We start with a 63-residue minibinder of four helices, modelled against a largely helical surface of riboflavin kinase from Candidatus Hadarchaeia.

Here is the target: MPEKSWIELLMLLAGEGATREEIRISSASLARHFGVSKQTVIRKLGELEERSLISRRVEPRGQFIRITSAGMSALRAMHQELEKILKQEPAKITLTGKVVTGMGEGSYYVGHPGYSEQFKRELGYLPYPGTLDIKLDRASLELKETLMRLPSKQVSGFKTSERTFGPVKIFPSKLKGETGAVVIPNRTHHTDILEIIAPHNLRKAIGLKDGDPVKVEVFL

And here is the starting binder: RRRRRDDASDAWFRSRSPRVISRLERYFSGKSRRSLRFLFRFFYFNEGDVRLALFLRALLRRR

Structure prediction before any mutation:
């Protein structure tokens, strides 16, 4: 009866990667994670197997578990319930700061052929070769650092005969109604400067000057 | 008083209506920190749902 006890074990296995491949995990380790006896874990694994939500094989070297397509469907049903709640509002955050003049580095990277084709593919437009640079307030800097730890669109790094260019994370964004994207290179993610690309020169399109306060809506 | 309310998770909370936040909190009501960590890993690694990942991170930080 209540499927809630097996759903938590299924979530644990999913969080350990069992949705993509077999994982090696002992019943003792699972018991410690759940805070229950090993016998309780063995029973819960049996319930998951009986419902065909996992496949499990035991060898001398360990226990290997994978979540089945039926198990994935159960987890996705939970996600679908949460999606109904989230559909009420689009997910976004707001970063705030002031317009600054950068050192020209954004022009060089954004305009480079190695990146610009990828930006066009990921964003649906070829960006103006330059960035609008925003000096973030302290709260927004912490937000930027959290964004770096989350999955996102990105463009791949590449090499030329002269140097290596790293990957860059991308977050679709809006600023005063204008479409753009926040770009965060791996190398410089710890600075308080936020770089924004767009299909147009945002300074000219909006009439922004250094020191102007701005809010950037970042879509997640 | 919490200094960490300024991270992306806190900003996400501030940008949502109270109704959406309340429904999400109700949905996760009664779940242990362990379960919330498993859910965070699931949404982060398997579903790629930044919205739910940020929410769960903020919820874990409140405890």
């Amino acid at each position: 009866m209540p499927e809630k006890s097996w759903i938590e074990l299924l979530m644990l296995l999913a969080g350990e990667g069992a949705t993509r491949e077999e994982i090696r995990i002992s019943s003792a380790s699972l018991a410690r994670h759940f805070g229950v006896s090993k016998q309780t874990v063995i029973r819960k694994l049996g319930e998951l197997e009986e419902r065909s939500l996992i496949s499990r094989r035991v060898e001398p070297r360990g226990q290997f578990i994978r979540i089945t397509s039926a198990g994935m469907s159960a987890l996705r049903a939970m996600h679908q319930e949460l999606e109904k709640i989230l559909k009420q509002e689009p997910a976004k955050i707001t970063l705030t700061g002031k317009v600054v003049t950068g050192m020209g580095e954004g022009s060089y990277y954004v305009g480079h052929p190695g990146y610009s084709e990828q930006f066009k593919r990921e964003l649906g437009y070829l960006p103006y070769p330059g960035t609008l640079d925003i000096k973030l307030d302290r709260a927004s800097l912490e937000l930027k650092e959290t964004l770096m730890r989350l999955p996102s669109k990105q463009v791949s790094g590449f090499k030329t005969s002269e140097r290596t260019f790293g990957p860059v994370k991308i977050f679709p964004s809006k600023l005063k109604g204008e479409t753009g994207a926040v770009v965060i290179p791996n190398r410089t993610h710890h600075t308080d400067i936020l770089e924004i690309i767009a299909p147009h020169n945002l300074r000219k399109a909006i009439g922004l000057k250094d020191g102007d306060p701005v809010k950037v809506e970042v879509f997640l | 008083r919490r200094r960490r309310r300024d991270d992306a998770s806190d900003a996400w909370f501030r940008s949502r209506s109270p109704r959406v936040i309340s429904r999400l909190e109700r949905y996760f009501s009664g779940k242990s920190r362990r379960s919330l960590r498993f859910l965070f890993r699931f949404f982060y690694f398997n579903e790629g749902d930044v919205r739910l990942a940020l929410f769960l991170r903020a919820l874990l930080r409140r405890r």

The binder's second and third helices lay hydrophobic side chains against target Met11, Met78, Leu82 and Ile85. Its first helix reaches the target strand carrying Lys92 and Ile93, while its fourth meets target Leu86 and Pro151. All the structures and binding effects we will see, however believable, are computed rather than measured. Each variant is built on and compared with the best design so far, which we call the template, and substitutions are always in the binder.

Our first variant is Arg16→Lys/Arg34→Gln. Arg16, in a loop, hydrogen-bonds to the backbone of target Glu89 and rests on Ala91, while Arg34, in the third helix, lies against target His33 and bonds to its backbone. The pair is predicted to weaken binding. Lysine keeps the loop's contacts, but glutamine nearly loses His33. That loss may be the cause, though the substitutions are not separated.

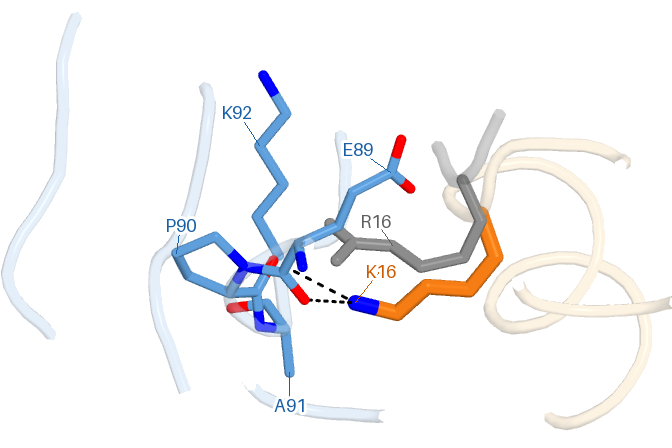
Arg16→Lys, with the old side chain in gray, the new one in orange, and target Glu89, Pro90, Ala91 and Lys92 in blue. Throughout, dashed lines are the polar contacts of just the one model drawn; the text follows the consensus of the predictions, so the two can differ.

Arg34→Phe/Asp49→Gln changes the same partner of target His33, along with a loop aspartate that hydrogen-bonds to target His79 near the like charge of Glu83. This variant ranks far worse. It cannot be placed reliably on the target, so we have no new contacts to read. Any relief of charge repulsion is apparently outweighed.

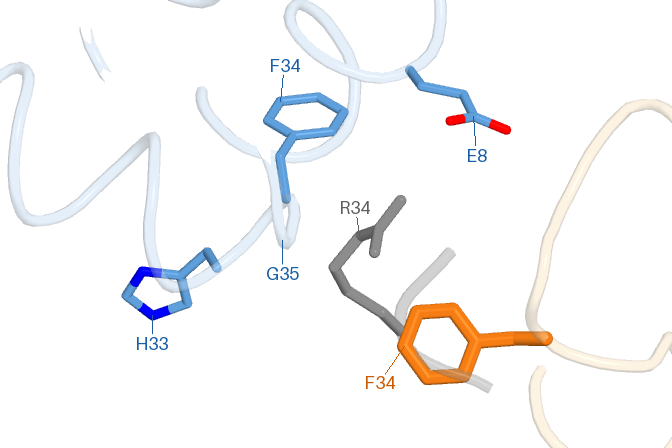
Arg34→Phe, overlaid on the template's pose, near target Glu8, His33 and Phe34.

Consider Val20→Met/Glu47→Lys. Val20, in the second helix, touches target Glu89, and Glu47, in the third, hydrogen-bonds to target His79. Together the substitutions are predicted to destabilize the complex severely, and no trustworthy arrangement emerges. Either the longer methionine or the reversed charge could be responsible.

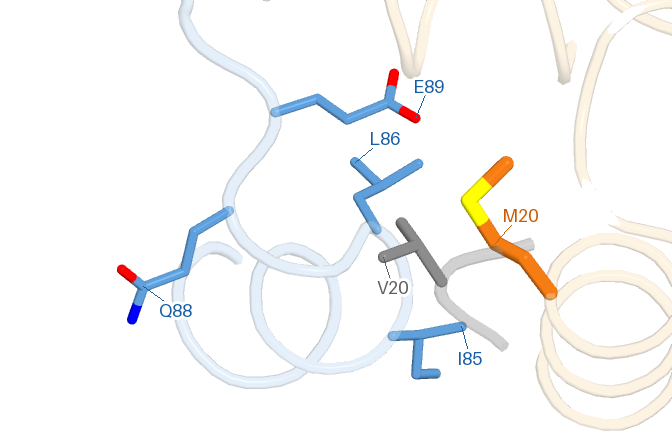
Val20→Met beside target Ile85, Leu86, Gln88 and Glu89.

Glu47→His changes that partner of target His79 alone. Predicted binding weakens sharply, again without a dependable pose. Perhaps a rigid ring that can take on positive charge is poorly suited beside target Arg76 and His79.

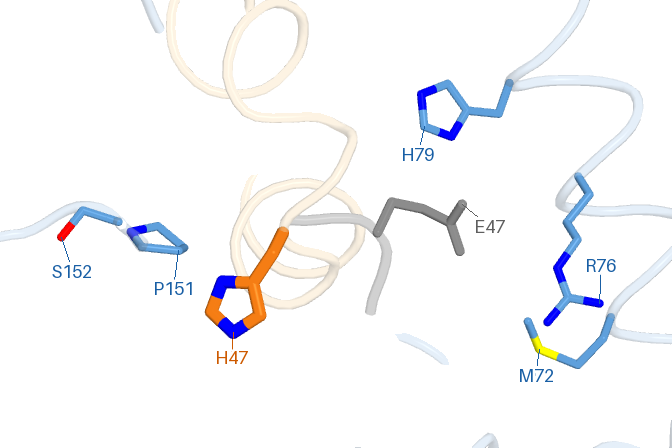
Glu47→His, superimposed on the template's pose, near target Arg76, His79 and Pro151.

In the first helix, Trp12→Tyr replaces a large ring lying against target Leu86 and Ile93. The substitution is predicted to strengthen binding, and this becomes our template. Tyrosine contacts target Ala91, binder Ser15 gains a backbone-to-backbone hydrogen bond with target Lys92, and binder Arg16 reaches target Leu86. The smaller ring may let this segment settle against the strand, outweighing the lost salt bridge between binder Arg51 and target Glu83.

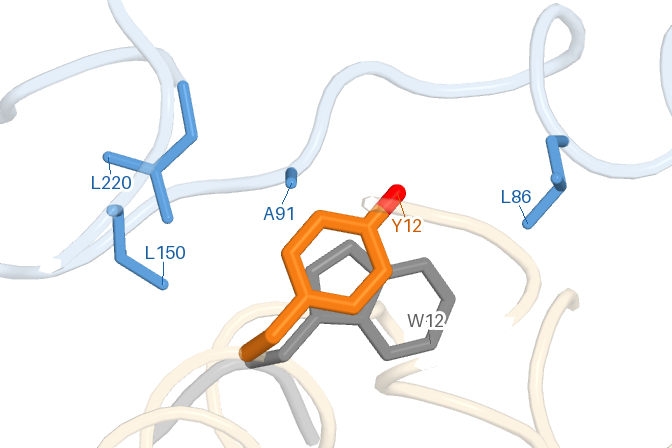
Trp12→Tyr, with the old binder overlaid on the new pose, among target Leu86, Ala91, Leu150 and Leu220.

One turn away, Ala8→Phe enlarges a residue that only grazes target Thr146 and Leu150. The variant ranks worse. The ring does engage target Thr146, Leu147 and Leu150, but binder Ser15 loses its new backbone bond, and binder Tyr27 its hydrogen bond to target Glu81. Extra bulk here seems to disturb the fit elsewhere.

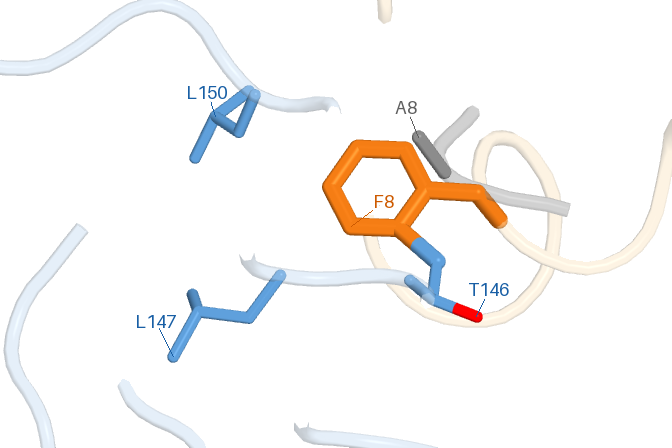
Ala8→Phe, with the old binder overlaid on the new pose, beside target Thr146, Leu147 and Leu150.

Now take Asp7→Arg/Phe38→Ser. Asp7 brushes target Thr146 and Arg149, while Phe38, in the third helix, sits against target Leu12 and Phe34. This pair is predicted to stabilize the complex, so we carry both forward. Arg7 makes only faint contact with target Thr146, Ser38 still meets target Leu12, and binder Arg34 moves from target Phe34 to His33. The contacts offer no clear explanation, though a large ring at position 38 appears dispensable.

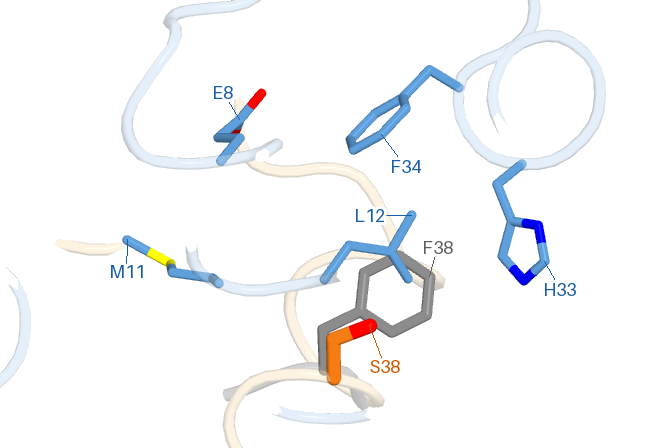
Phe38→Ser near target Met11, Leu12, His33 and Phe34.

Leu39→Glu/Leu52→Val alters two leucines, the former against target Met11 and Met78, the latter, in the fourth helix, against target Leu82 and Leu86. The combination is predicted to be very harmful, and the binder's placement becomes uncertain. Burying a carboxylate among methionines is probably costly, and shortening position 52 may leave a gap as well.

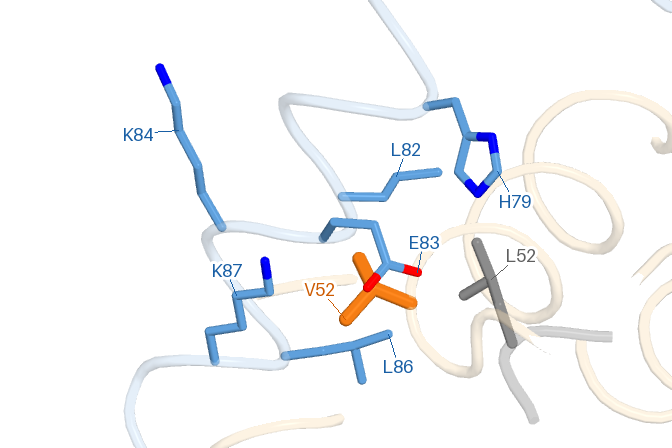
Leu52→Val, placed on the template's pose, near target Leu82, Glu83 and Leu86.

In Phe42→Tyr/Glu47→Ile, the original ring contacts target Ala14, Thr19 and Leu75. The glutamate, in this template, touches target His79 and forms a salt bridge with Arg76. The variant ranks about the same, and the template stays. Tyrosine retains Ala14 and Leu75, isoleucine hardly reaches His79, and binder Arg41 gains a salt bridge to target Glu16. The bridge to Arg76 therefore looks unnecessary, unless other changes compensate.

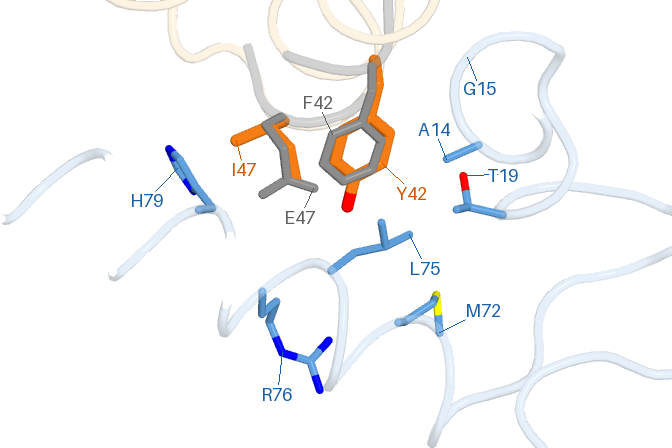
Phe42→Tyr/Glu47→Ile with target Ala14, Thr19, Leu75, Arg76 and His79.

Next comes Lys31→Phe/Leu39→Val. Lys31 lies in a loop against target Glu8, and Leu39 meets target Met11 and Met78. Predicted binding strengthens, and both substitutions join the template. Phe31 stays against Glu8 and Val39 keeps Met11, while binder Phe28 picks up Met78 and binder Ser35 regains a hydrogen bond to Glu8. A smaller, still hydrophobic residue at 39 may let its neighbors repack, but we cannot credit either substitution alone.

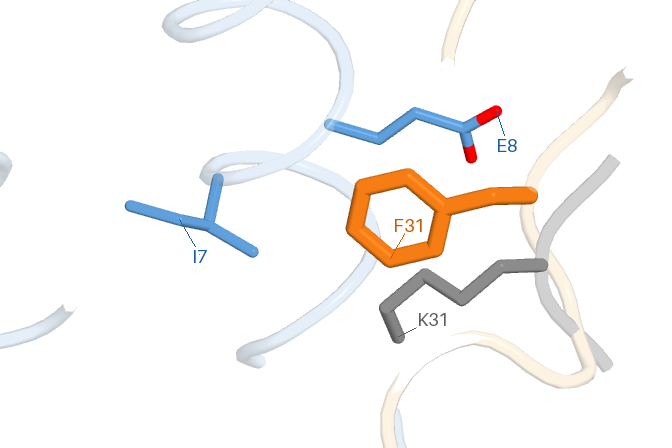
Lys31→Phe beside target Ile7 and Glu8.

Arg41→Met replaces a third-helix residue that hydrogen-bonds to the backbone of target Gly15. It is predicted to destabilize the complex. Methionine finds no lasting contact, and the salt bridge between binder Arg19 and target Glu89 disappears too. This edge of the site probably suits a long hydrogen-bond donor, a role methionine's side chain cannot fill.

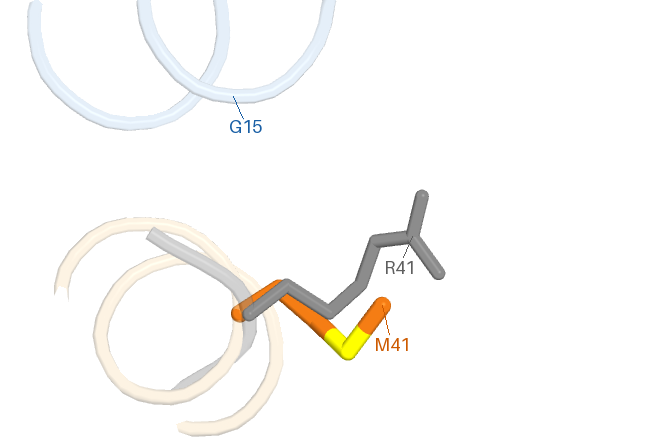
Arg41→Met near target Gly15.

We return to Ala8→Phe on the current template, where alanine lightly touches target Thr146 and Leu147. Here it ranks far worse. The ring is surrounded by target Ile93, Leu143, Thr146, Leu147, Leu150 and Leu220, and new salt bridges form nearby. Yet binder Ser15 again loses its backbone pairing with target Lys92, although it bonds there in another way. The ring may wedge the first helix out of position, so added contacts need not mean a better fit.

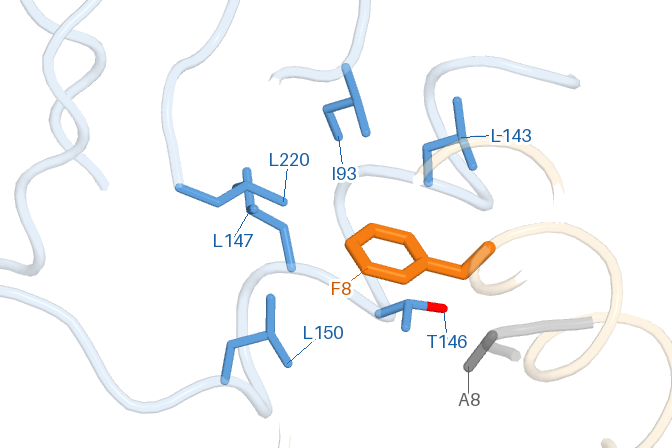
Ala8→Phe among target Ile93, Leu143, Thr146, Leu147, Leu150 and Leu220.

Now consider Arg16→Tyr/Val50→Leu. Arg16 leans on target Leu86 and Ala91 and bonds to the backbones of Leu86 and Glu89, while Val50, in the fourth helix, touches target Pro151. The pair is predicted to be harmful. Both replacements keep their packing partners, but the arginine's hydrogen bonds go, and binder Tyr12, Ser17 and Leu54 lose contacts. Either new shape could be displacing its neighbors.

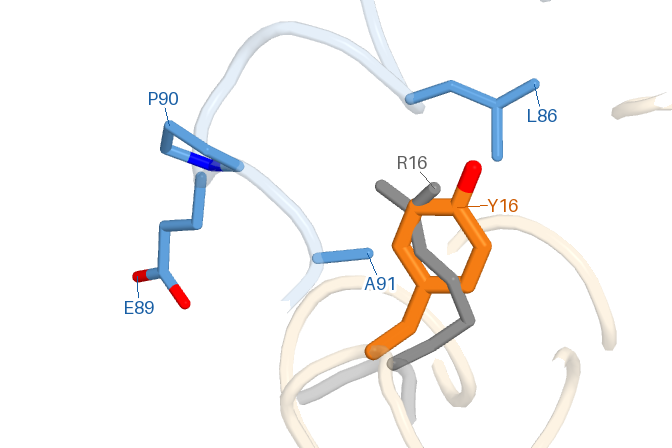
Arg16→Tyr beside target Leu86, Glu89, Pro90 and Ala91.

Val20→Ala trims a side chain that now rests on target Leu86. This is predicted to weaken binding. Alanine contacts target Glu89 instead, the binder shifts, and its Ser15 loses the backbone pairing with target Lys92. Valine likely supplies the hydrophobic volume that keeps the second helix seated.

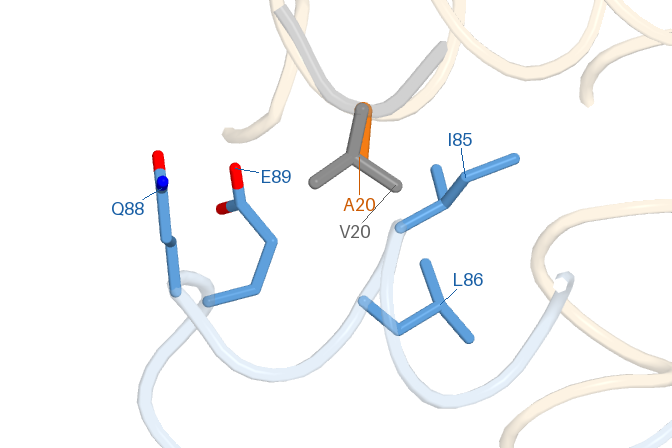
Val20→Ala near target Ile85, Leu86, Gln88 and Glu89.

With Arg16→Leu, we change only the loop arginine, with its bonds to the target backbone and its contacts with target Leu86 and Ala91. The substitution is predicted to be helpful, and we keep it. Leucine holds on to Leu86 alone, while binder Arg4 gains contact with target Arg149, and binder Arg51 with target Pro151. A compact aliphatic fit against Leu86 may be worth more here than the hydrogen bonds.

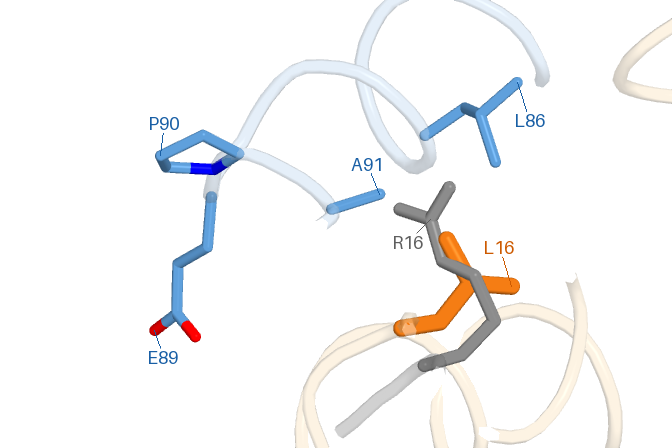
Arg16→Leu with target Leu86, Glu89, Pro90 and Ala91.

Glu47→Ala removes most of a side chain lying against target His79. It is predicted to be harmless, with no real gain, so the template keeps glutamate. Alanine scarcely reaches His79. This suggests that the earlier trouble with histidine comes from what is introduced, rather than from losing the acid.

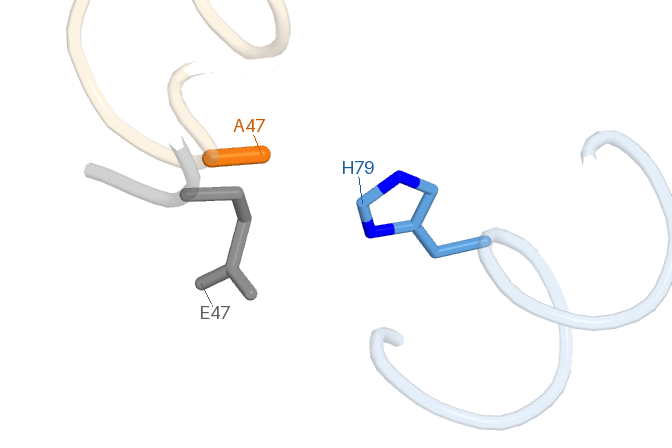
Glu47→Ala beside target His79.

Phe28→Tyr adds a hydroxyl to a second-helix ring that sits on target Leu82. The complex is predicted to be greatly destabilized. Tyrosine still meets Leu82, but binder Val20 loses target Leu86, and binder Arg23 its hydrogen bond to target Gln88. A plausible reading is that this hydrophobic patch cannot accept a polar group without unsettling the helix.

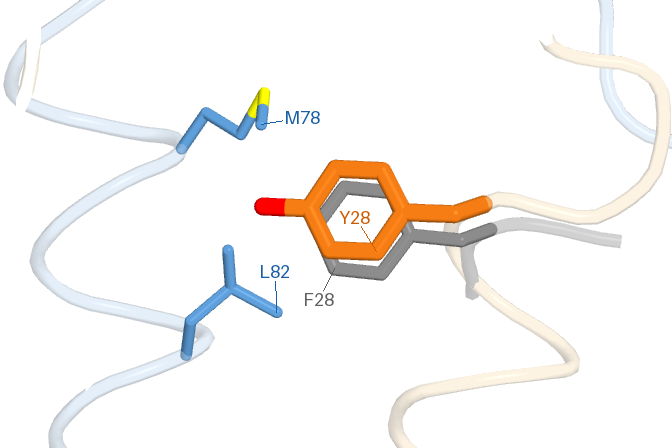
Phe28→Tyr near target Met78 and Leu82.

Leu24→Arg/Asp49→Val replaces a second-helix leucine against target Ile85 and the aspartate bonded to target His79. The variant ranks far worse, with no reliable binding arrangement. A charge on the hydrophobic face could explain that, as could the missing aspartate. Both variants that remove Asp49 fare badly, but neither isolates it.

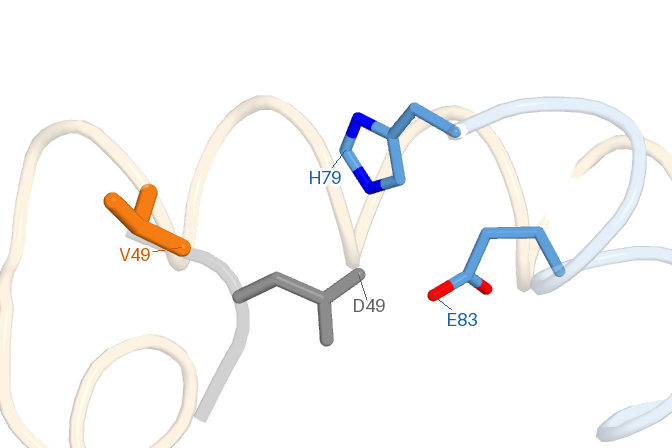
Asp49→Val, overlaid on the template's pose, near target His79 and Glu83.

The best design overall thus carries Asp7→Arg/Trp12→Tyr/Arg16→Leu/Lys31→Phe/Phe38→Ser/Leu39→Val. It ranks far better than the start, and its interface is predicted with confidence.

Here is its sequence: RRRRRDRASDAYFRSLSPRVISRLERYFSGFSRRSLRSVFRFFYFNEGDVRLALFLRALLRRR

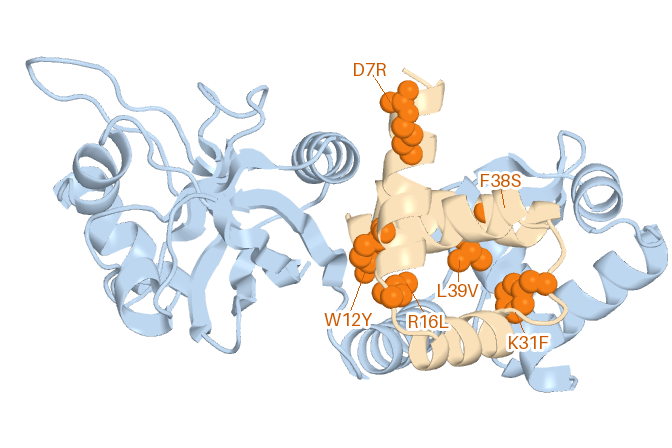
The final complex, with the target in pale blue, the binder in pale orange, and side chains that differ from the start as orange spheres.

So what does this target want? The predictions favor a hydrophobic face over target Met11, Met78, Leu82, Ile85 and Leu86, supplied by binder Val20, Leu24, Tyr27, Phe28, Val39, Phe43 and Leu52. Toward the target strand, they favor small Ala8, tyrosine over tryptophan at 12 and leucine at 16, with binder Ser15 pairing its backbone with target Lys92. Around the rim, they favor keeping binder Arg41 near target Gly15 and Glu16 and, less certainly, binder Arg34 by target His33 and binder Asp49 by target His79.

Binder position 47 tolerates alanine but not histidine. The predictions also disfavor a bulky ring at 8, shrinking 20, a hydroxyl on the ring at 28 and, judging from paired substitutions, charges at 24 or 39. Above all, they favor side chains whose size and polarity suit their surroundings over those that simply touch more of the target.